# Fitting a helical minibinder to a loop-rich site on a tRNA methyltransferase

The site on this bacterial tRNA-(guanine-N1)-methyltransferase mixes greasy side chains with histidines and acidic groups, nearly all on loops. A binder has to cover the nonpolar surface without burying polar atoms that have no partner. Here an 88-residue minibinder meets the site with its second and third helices. All structures and outcomes below are computed, and none reflects a measured affinity.

Target sequence: MIPAYPLGVHILLARVDDSVYALSGKCIHMACPLYMGILKGDILTCPCHDWQYNIRTGEFLDAAELILEKYKLKSENGKLYILLTKEEPK

Starting design: PPKGDPDSPAAQRLFAFIDRQRAFARELIRNGMNDPQVQLFRQLQEIAARSLREGEAPNSPRIQRLAEIIQTFHDELRAALERHLANQ

A model of the two together, with the target as the first chain:
Amino acid sequence: MIPAYPLGVHILLARVDDSVYALSGKCIHMACPLYMGILKGDILTCPCHDWQYNIRTGEFLDAAELILEKYKLKSENGKLYILLTKEEPK
Amino acid sequence: PPKGDPDSPAAQRLFAFIDRQRAFARELIRNGMNDPQVQLFRQLQEIAARSLREGEAPNSPRIQRLAEIIQTFHDELRAALERHLANQ
Repeated sequence: MIPAYPLGVHILLARVDDSVYALSGKCIHMACPLYMGILKGDILTCPCHDWQYNIRTGEFLDAAELILEKYKLKSENGKLYILLTKEEPK
Repeated sequence: PPKGDPDSPAAQRLFAFIDRQRAFARELIRNGMNDPQVQLFRQLQEIAARSLREGEAPNSPRIQRLAEIIQTFHDELRAALERHLANQ
């Protein structure tokens, strides 16, 4: 997992299998930096209070109504771009 | 997902717990505390209450973890309220 700060927006980049996901880099609970947490399988664990998220959906595991913002990614000419327009939850 | 009876004694005990948290949230707001952490505290209460009304078992691991999270918010916000009142 790596942090990114495009235009000052805190973003977490994570690879799971052959996919890359871009999520809000701040935990919903206390805004702790999520890149300092643990990604094990599909489960992202915040380092501060162990709030757990599904990395693919951004959903908080204990209350799916609480969702980390997701961002679209674009790959062009071997470069990765983050579209700062937030993805709508499905 | 585990299913339970929302009229059971176990569910009623959790509803009573949530009602006490709702009353505490109203106290926080009456004292001028309605920051984002208070709003999240209230949201978690309503998520838990809705899950129980819709039949989720009161002893489900998810419901128990939500109750623990709500209790942690309560304790933190009580300390914050005490500091707020001490500064008046």

Each design is built from the running best and compared with it. Substitutions always refer to the binder.

## 1. R65→F

Binder R65, on helix 3, lies against target D62 and forms a salt bridge with it. With phenylalanine there, the design ranks far worse, and no reliable binding pose emerges. An aromatic ring cannot pair with a carboxylate and may crowd it instead.

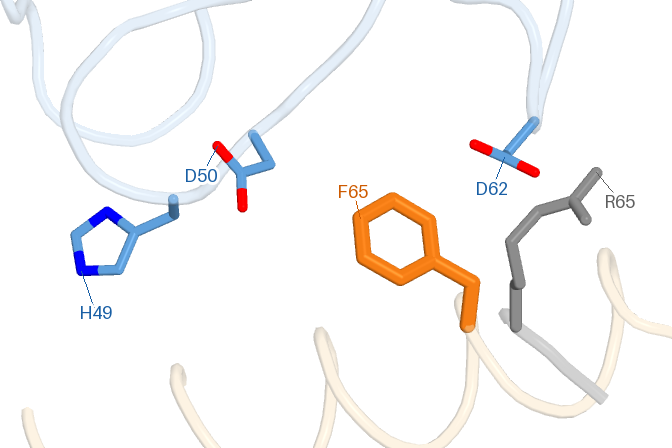
R65→F is shown near target H49, D50 and D62, with the old side chain gray, the new one orange and target residues blue. Only one of the repeated predictions is pictured each time, with dashes for its possible hydrogen bonds; the text counts only contacts that most of the models share.

## 2. L40→Q

On helix 2, binder L40 rests against target I28 and L66. Glutamine ranks far worse, leaving the binder's placement uncertain. Its amide probably pays to shed water between two hydrocarbon side chains that offer no hydrogen bonds in return.

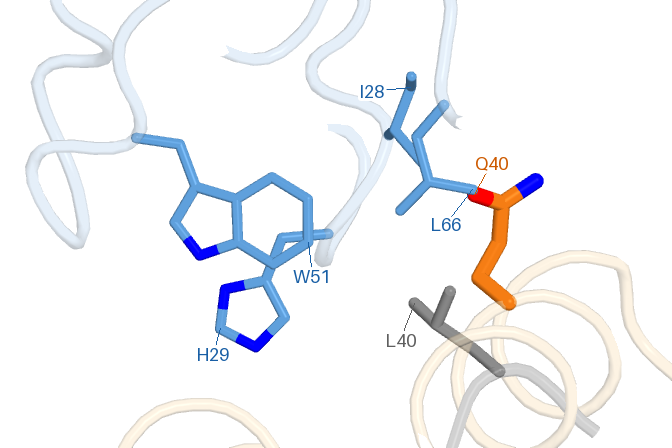
L40→Q is shown with target I28, H29, W51 and L66.

## 3. R65→A

Alanine cuts the arginine paired with target D62 back to a methyl group. The design ranks worse. A65 only grazes D62, while binder Q37 picks up target M30. Losing the salt bridge seems costly in itself, and phenylalanine's bulk may explain its heavier penalty.

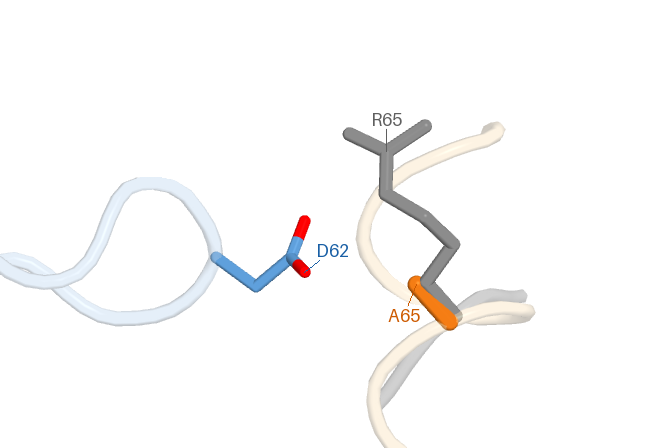
R65→A is shown beside target D62.

## 4. L40→R, R62→M and R65→K

Binder L40 contacts target I28 and L66, R62 hydrogen-bonds to the backbone of target D62, and R65 pairs with that aspartate's side chain. Changed together, they give a far worse ranking and no dependable pose. A charge in the greasy patch and a lost hydrogen bond are both plausible causes, so lysine at 65 cannot be judged separately.

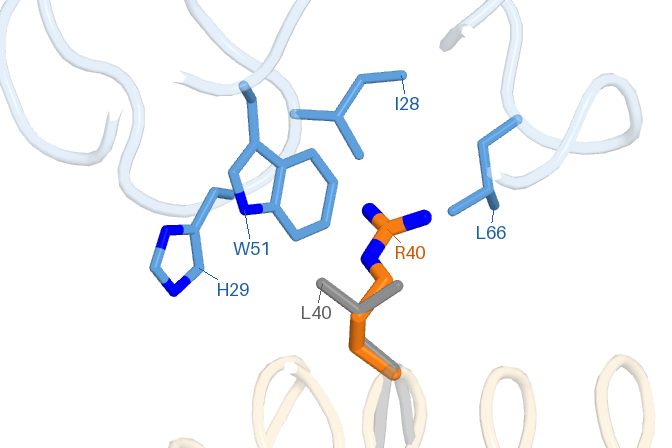
L40→R, laid onto the earlier design's pose, is shown with target I28, H29, W51 and L66.

## 5. R65→E and F73→Y

The charge facing target D62 is reversed, and binder F73, which leans on target H29, gains a hydroxyl. This design ranks far worse, with no trustworthy model of the complex. Repulsion between the two acids is a likely cause, though the tyrosine may contribute.

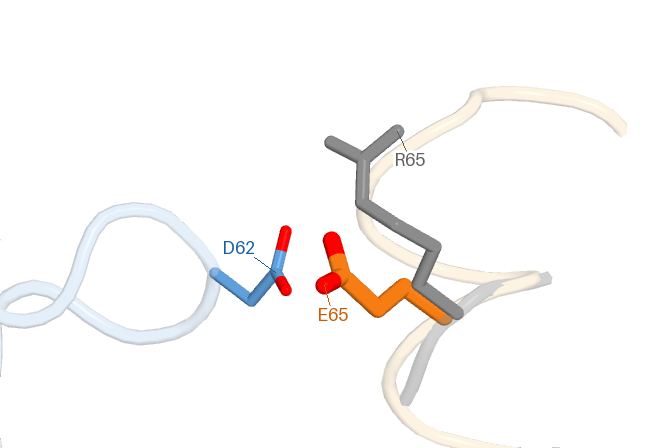
R65→E, laid onto the earlier design's pose, is shown with target D62.

## 6. I69→A

Binder I69, on helix 3, touches target F60. Shortening it leaves the ranking about the same, so the starting design remains the running best. A69 now meets target W51, as does binder L44, and binder T72 reaches target H29 and H49. These contacts may offset the one lost.

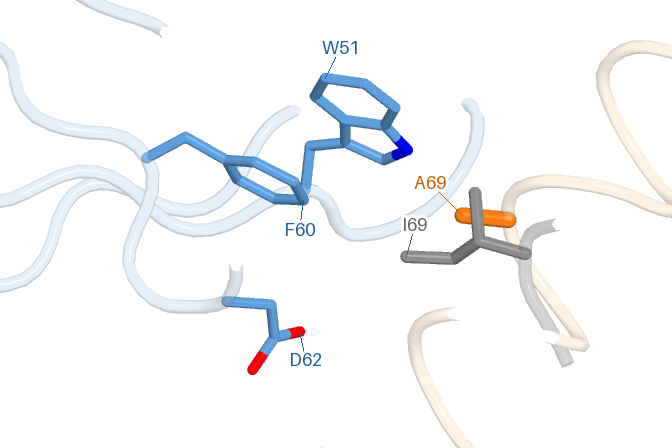
I69→A is shown with target W51, F60 and D62.

## 7. I69→H

Histidine replaces the same isoleucine next to target F60. The design ranks better and becomes the running best. H69 nestles against target W51, F60 and D62, hydrogen-bonding to the last. Binder L44 also reaches W51, while binder E76 contacts target M30 and hydrogen-bonds to target H49. A flat, polar ring seems well suited to a spot where aromatic side chains border an acid.

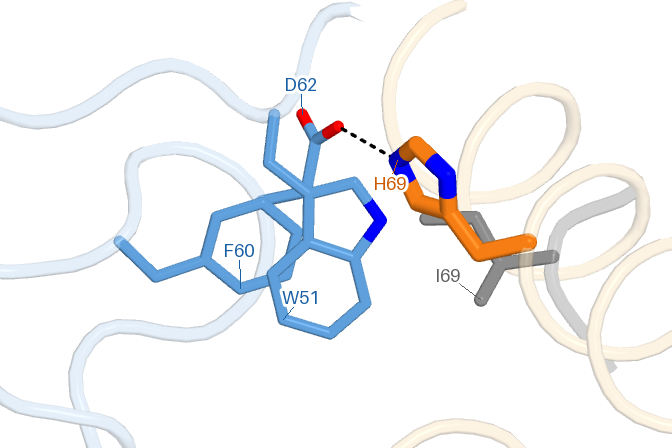
I69→H is shown with target W51, F60 and D62.

## 8. A23→E

Binder A23 sits on helix 1 and has no lasting contact with the target. The ranking is essentially unchanged, and alanine stays. Glutamate makes no steady contact either. Binder F73 newly touches target M30 and binder E76 rests on target H49, without evident benefit.

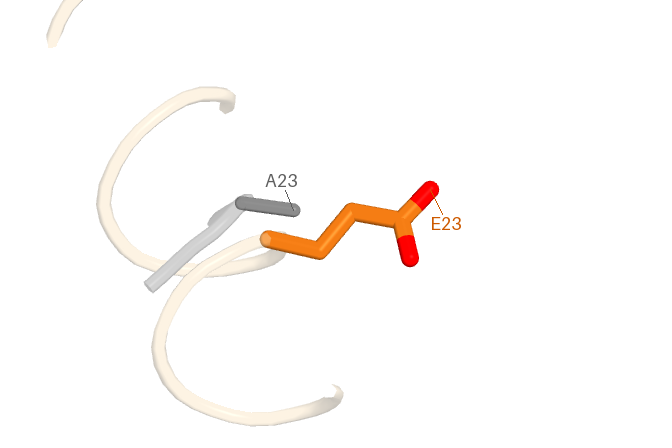
A23→E is shown with no target residue close enough to draw.

## 9. A48→L, I70→L and F73→I

Of these binder residues, only F73 consistently touches the target, at H29. The combination ranks better, and all three substitutions are carried forward. I73 keeps the H29 contact, L48 and L70 stay out of the interface, and binder L40 gains target W51. The helices may settle differently against the site, but no single substitution can take the credit.

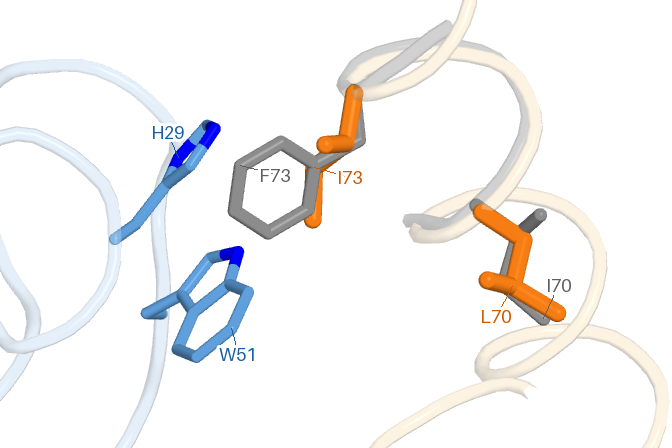
F73→I and I70→L are shown with target H29 and W51.

## 10. L40→V

Binder L40 now spans target I28, H29, W51 and L66. Valine ranks worse. It retains only I28, and binder R62 stops packing against target D62, although binder Q37 gains target M30. Being nonpolar is apparently not enough: the side chain also needs leucine's reach.

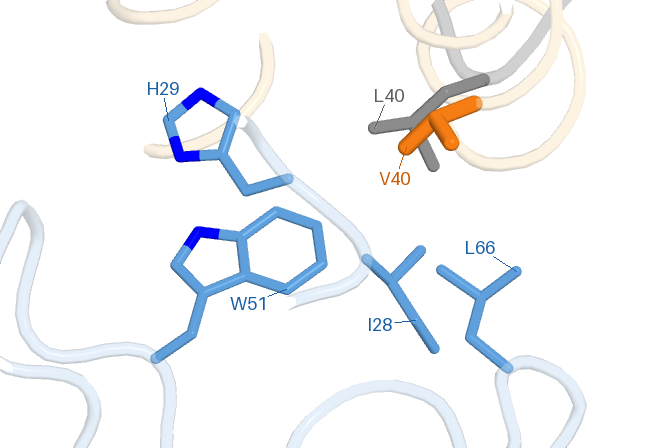
L40→V is shown with target I28, H29, W51 and L66.

## 11. L44→F, L48→A and H69→I

Binder L44 lies on target W51 and L66, L48 has no steady partner, and H69 engages target W51, F60 and D62. The result ranks far worse. F44 adds F60, but I69 keeps only F60 and cannot make the hydrogen bond. Binder L40 loses W51, and binder R62 and L66 lose their packing against D62. The missing histidine probably matters, and the larger F44 may displace its neighbors, but their effects are not separated.

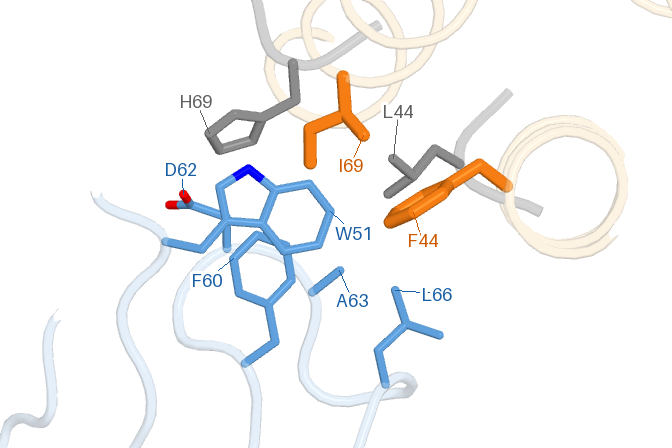
H69→I and L44→F are shown with target W51, F60, D62, A63 and L66.

## 12. R50→M

Binder R50, on helix 2, forms a salt bridge with target E65. Methionine ranks about level, and arginine is retained. M50 has no persistent target contact, so this ion pair seems to add little, perhaps because water competes for both charges.

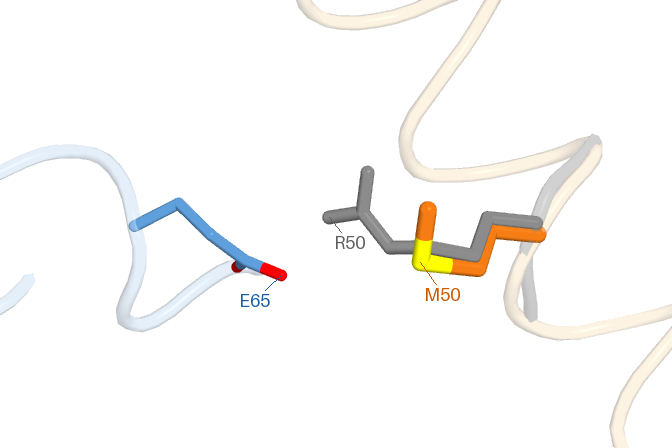
R50→M is shown with target E65.

## 13. Q37→F

Binder Q37, on helix 2, only brushes target H29 and M30. With phenylalanine the design ranks worse, even though the ring packs against both. The contacts do not explain the decline.

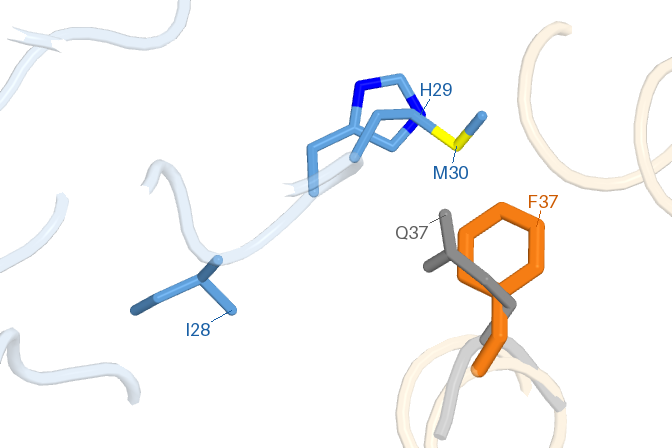
Q37→F is shown with target I28, H29 and M30.

## 14. L40→H, R50→Y and L66→F

Binder L40 fills the patch around target I28 and W51, R50 pairs with target E65, and binder L66 touches target D62. Placing rings at all three positions ranks far worse, and the prediction settles on no clear pose. Histidine at 40 is a suspect, given that position's history, but either other ring could also fit poorly.

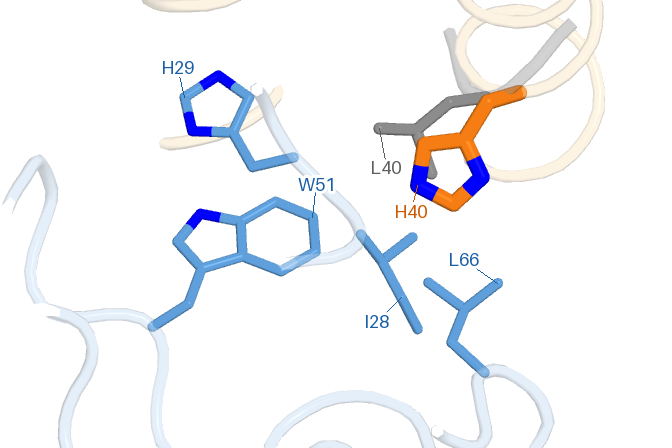
L40→H, laid onto the earlier design's pose, is shown with target I28, H29, W51 and L66.

## 15. Q37→H and L77→N

Binder Q37 skims target H29 and M30, while L77, on helix 3, has no regular target contact. This pair ranks better and becomes the running best. H37 packs against H29 and M30, N77 remains off the interface, and binder I73 gains target W51. Phenylalanine at 37 reached the same partners, so histidine's smaller size or polarity may matter, or the gain may come indirectly from N77.

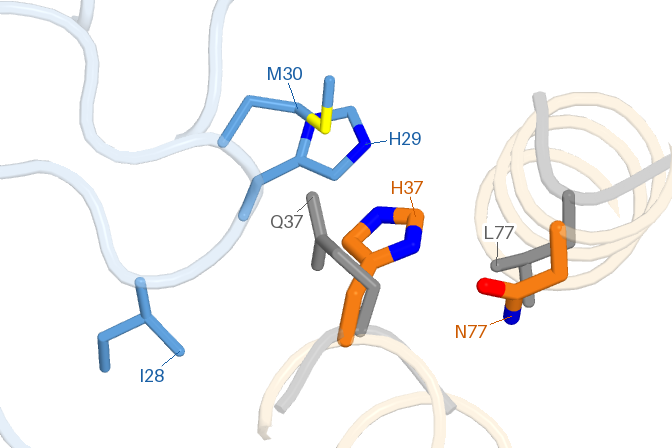
Q37→H and L77→N are shown with target I28, H29 and M30.

## 16. L40→F and R62→D

Binder L40 contacts target I28, H29, W51 and L66, and binder R62 hydrogen-bonds to the backbone of target D62. The design ranks far worse and lacks a credible pose. Phenylalanine may overfill the patch, while aspartate removes a hydrogen-bond donor and brings negative charge near an acid. Either could be responsible.

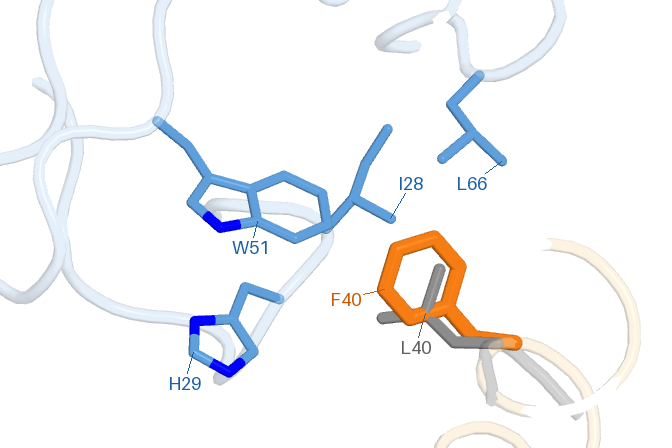
L40→F, laid onto the earlier design's pose, is shown with target I28, H29, W51 and L66.

## The final design

Design 15 is the best overall. It carries Q37→H, A48→L, I69→H, I70→L, F73→I and L77→N, ranks far better than the start, and has a confidently predicted interface.

Final sequence: PPKGDPDSPAAQRLFAFIDRQRAFARELIRNGMNDPHVQLFRQLQEILARSLREGEAPNSPRIQRLAEHLQTIHDENRAALERHLANQ

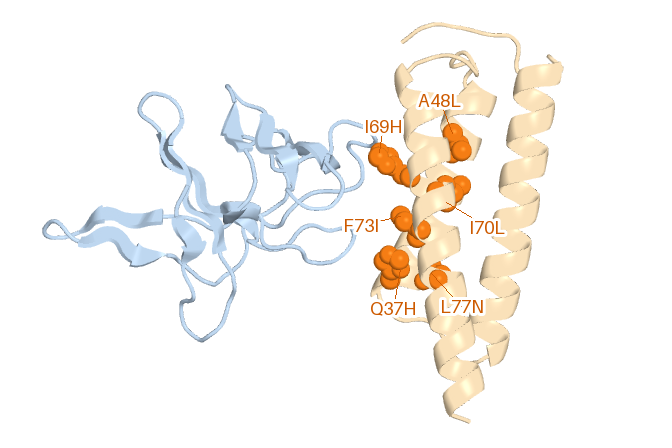
The final complex is shown with the target pale blue, the binder pale orange and side chains that differ from the start as orange spheres.

## What this target wants

The predictions favor a nonpolar center of well-matched size. Leucine at binder position 40 covers target I28, H29, W51 and L66, flanked by binder L44 and I73 on W51. Polar or shorter replacements at 40 rank worse, and larger ones appear only in combinations that also rank worse.

Around target D62, the predictions favor hydrogen-bond donors and positive charge. Binder R65 supplies the salt bridge, and H69 adds a hydrogen bond while contacting target W51 and F60. Binder R62 bonds to the target backbone, though it is never tested alone. Avoid removing the charge at 65, and be wary of acids at binder 62 or 65.

At the edges, the salt bridge from binder R50 to target E65 looks dispensable. Next to target H29 and M30, the predictions favor histidine at binder 37, tested only alongside N77, and disfavor phenylalanine despite its added contact.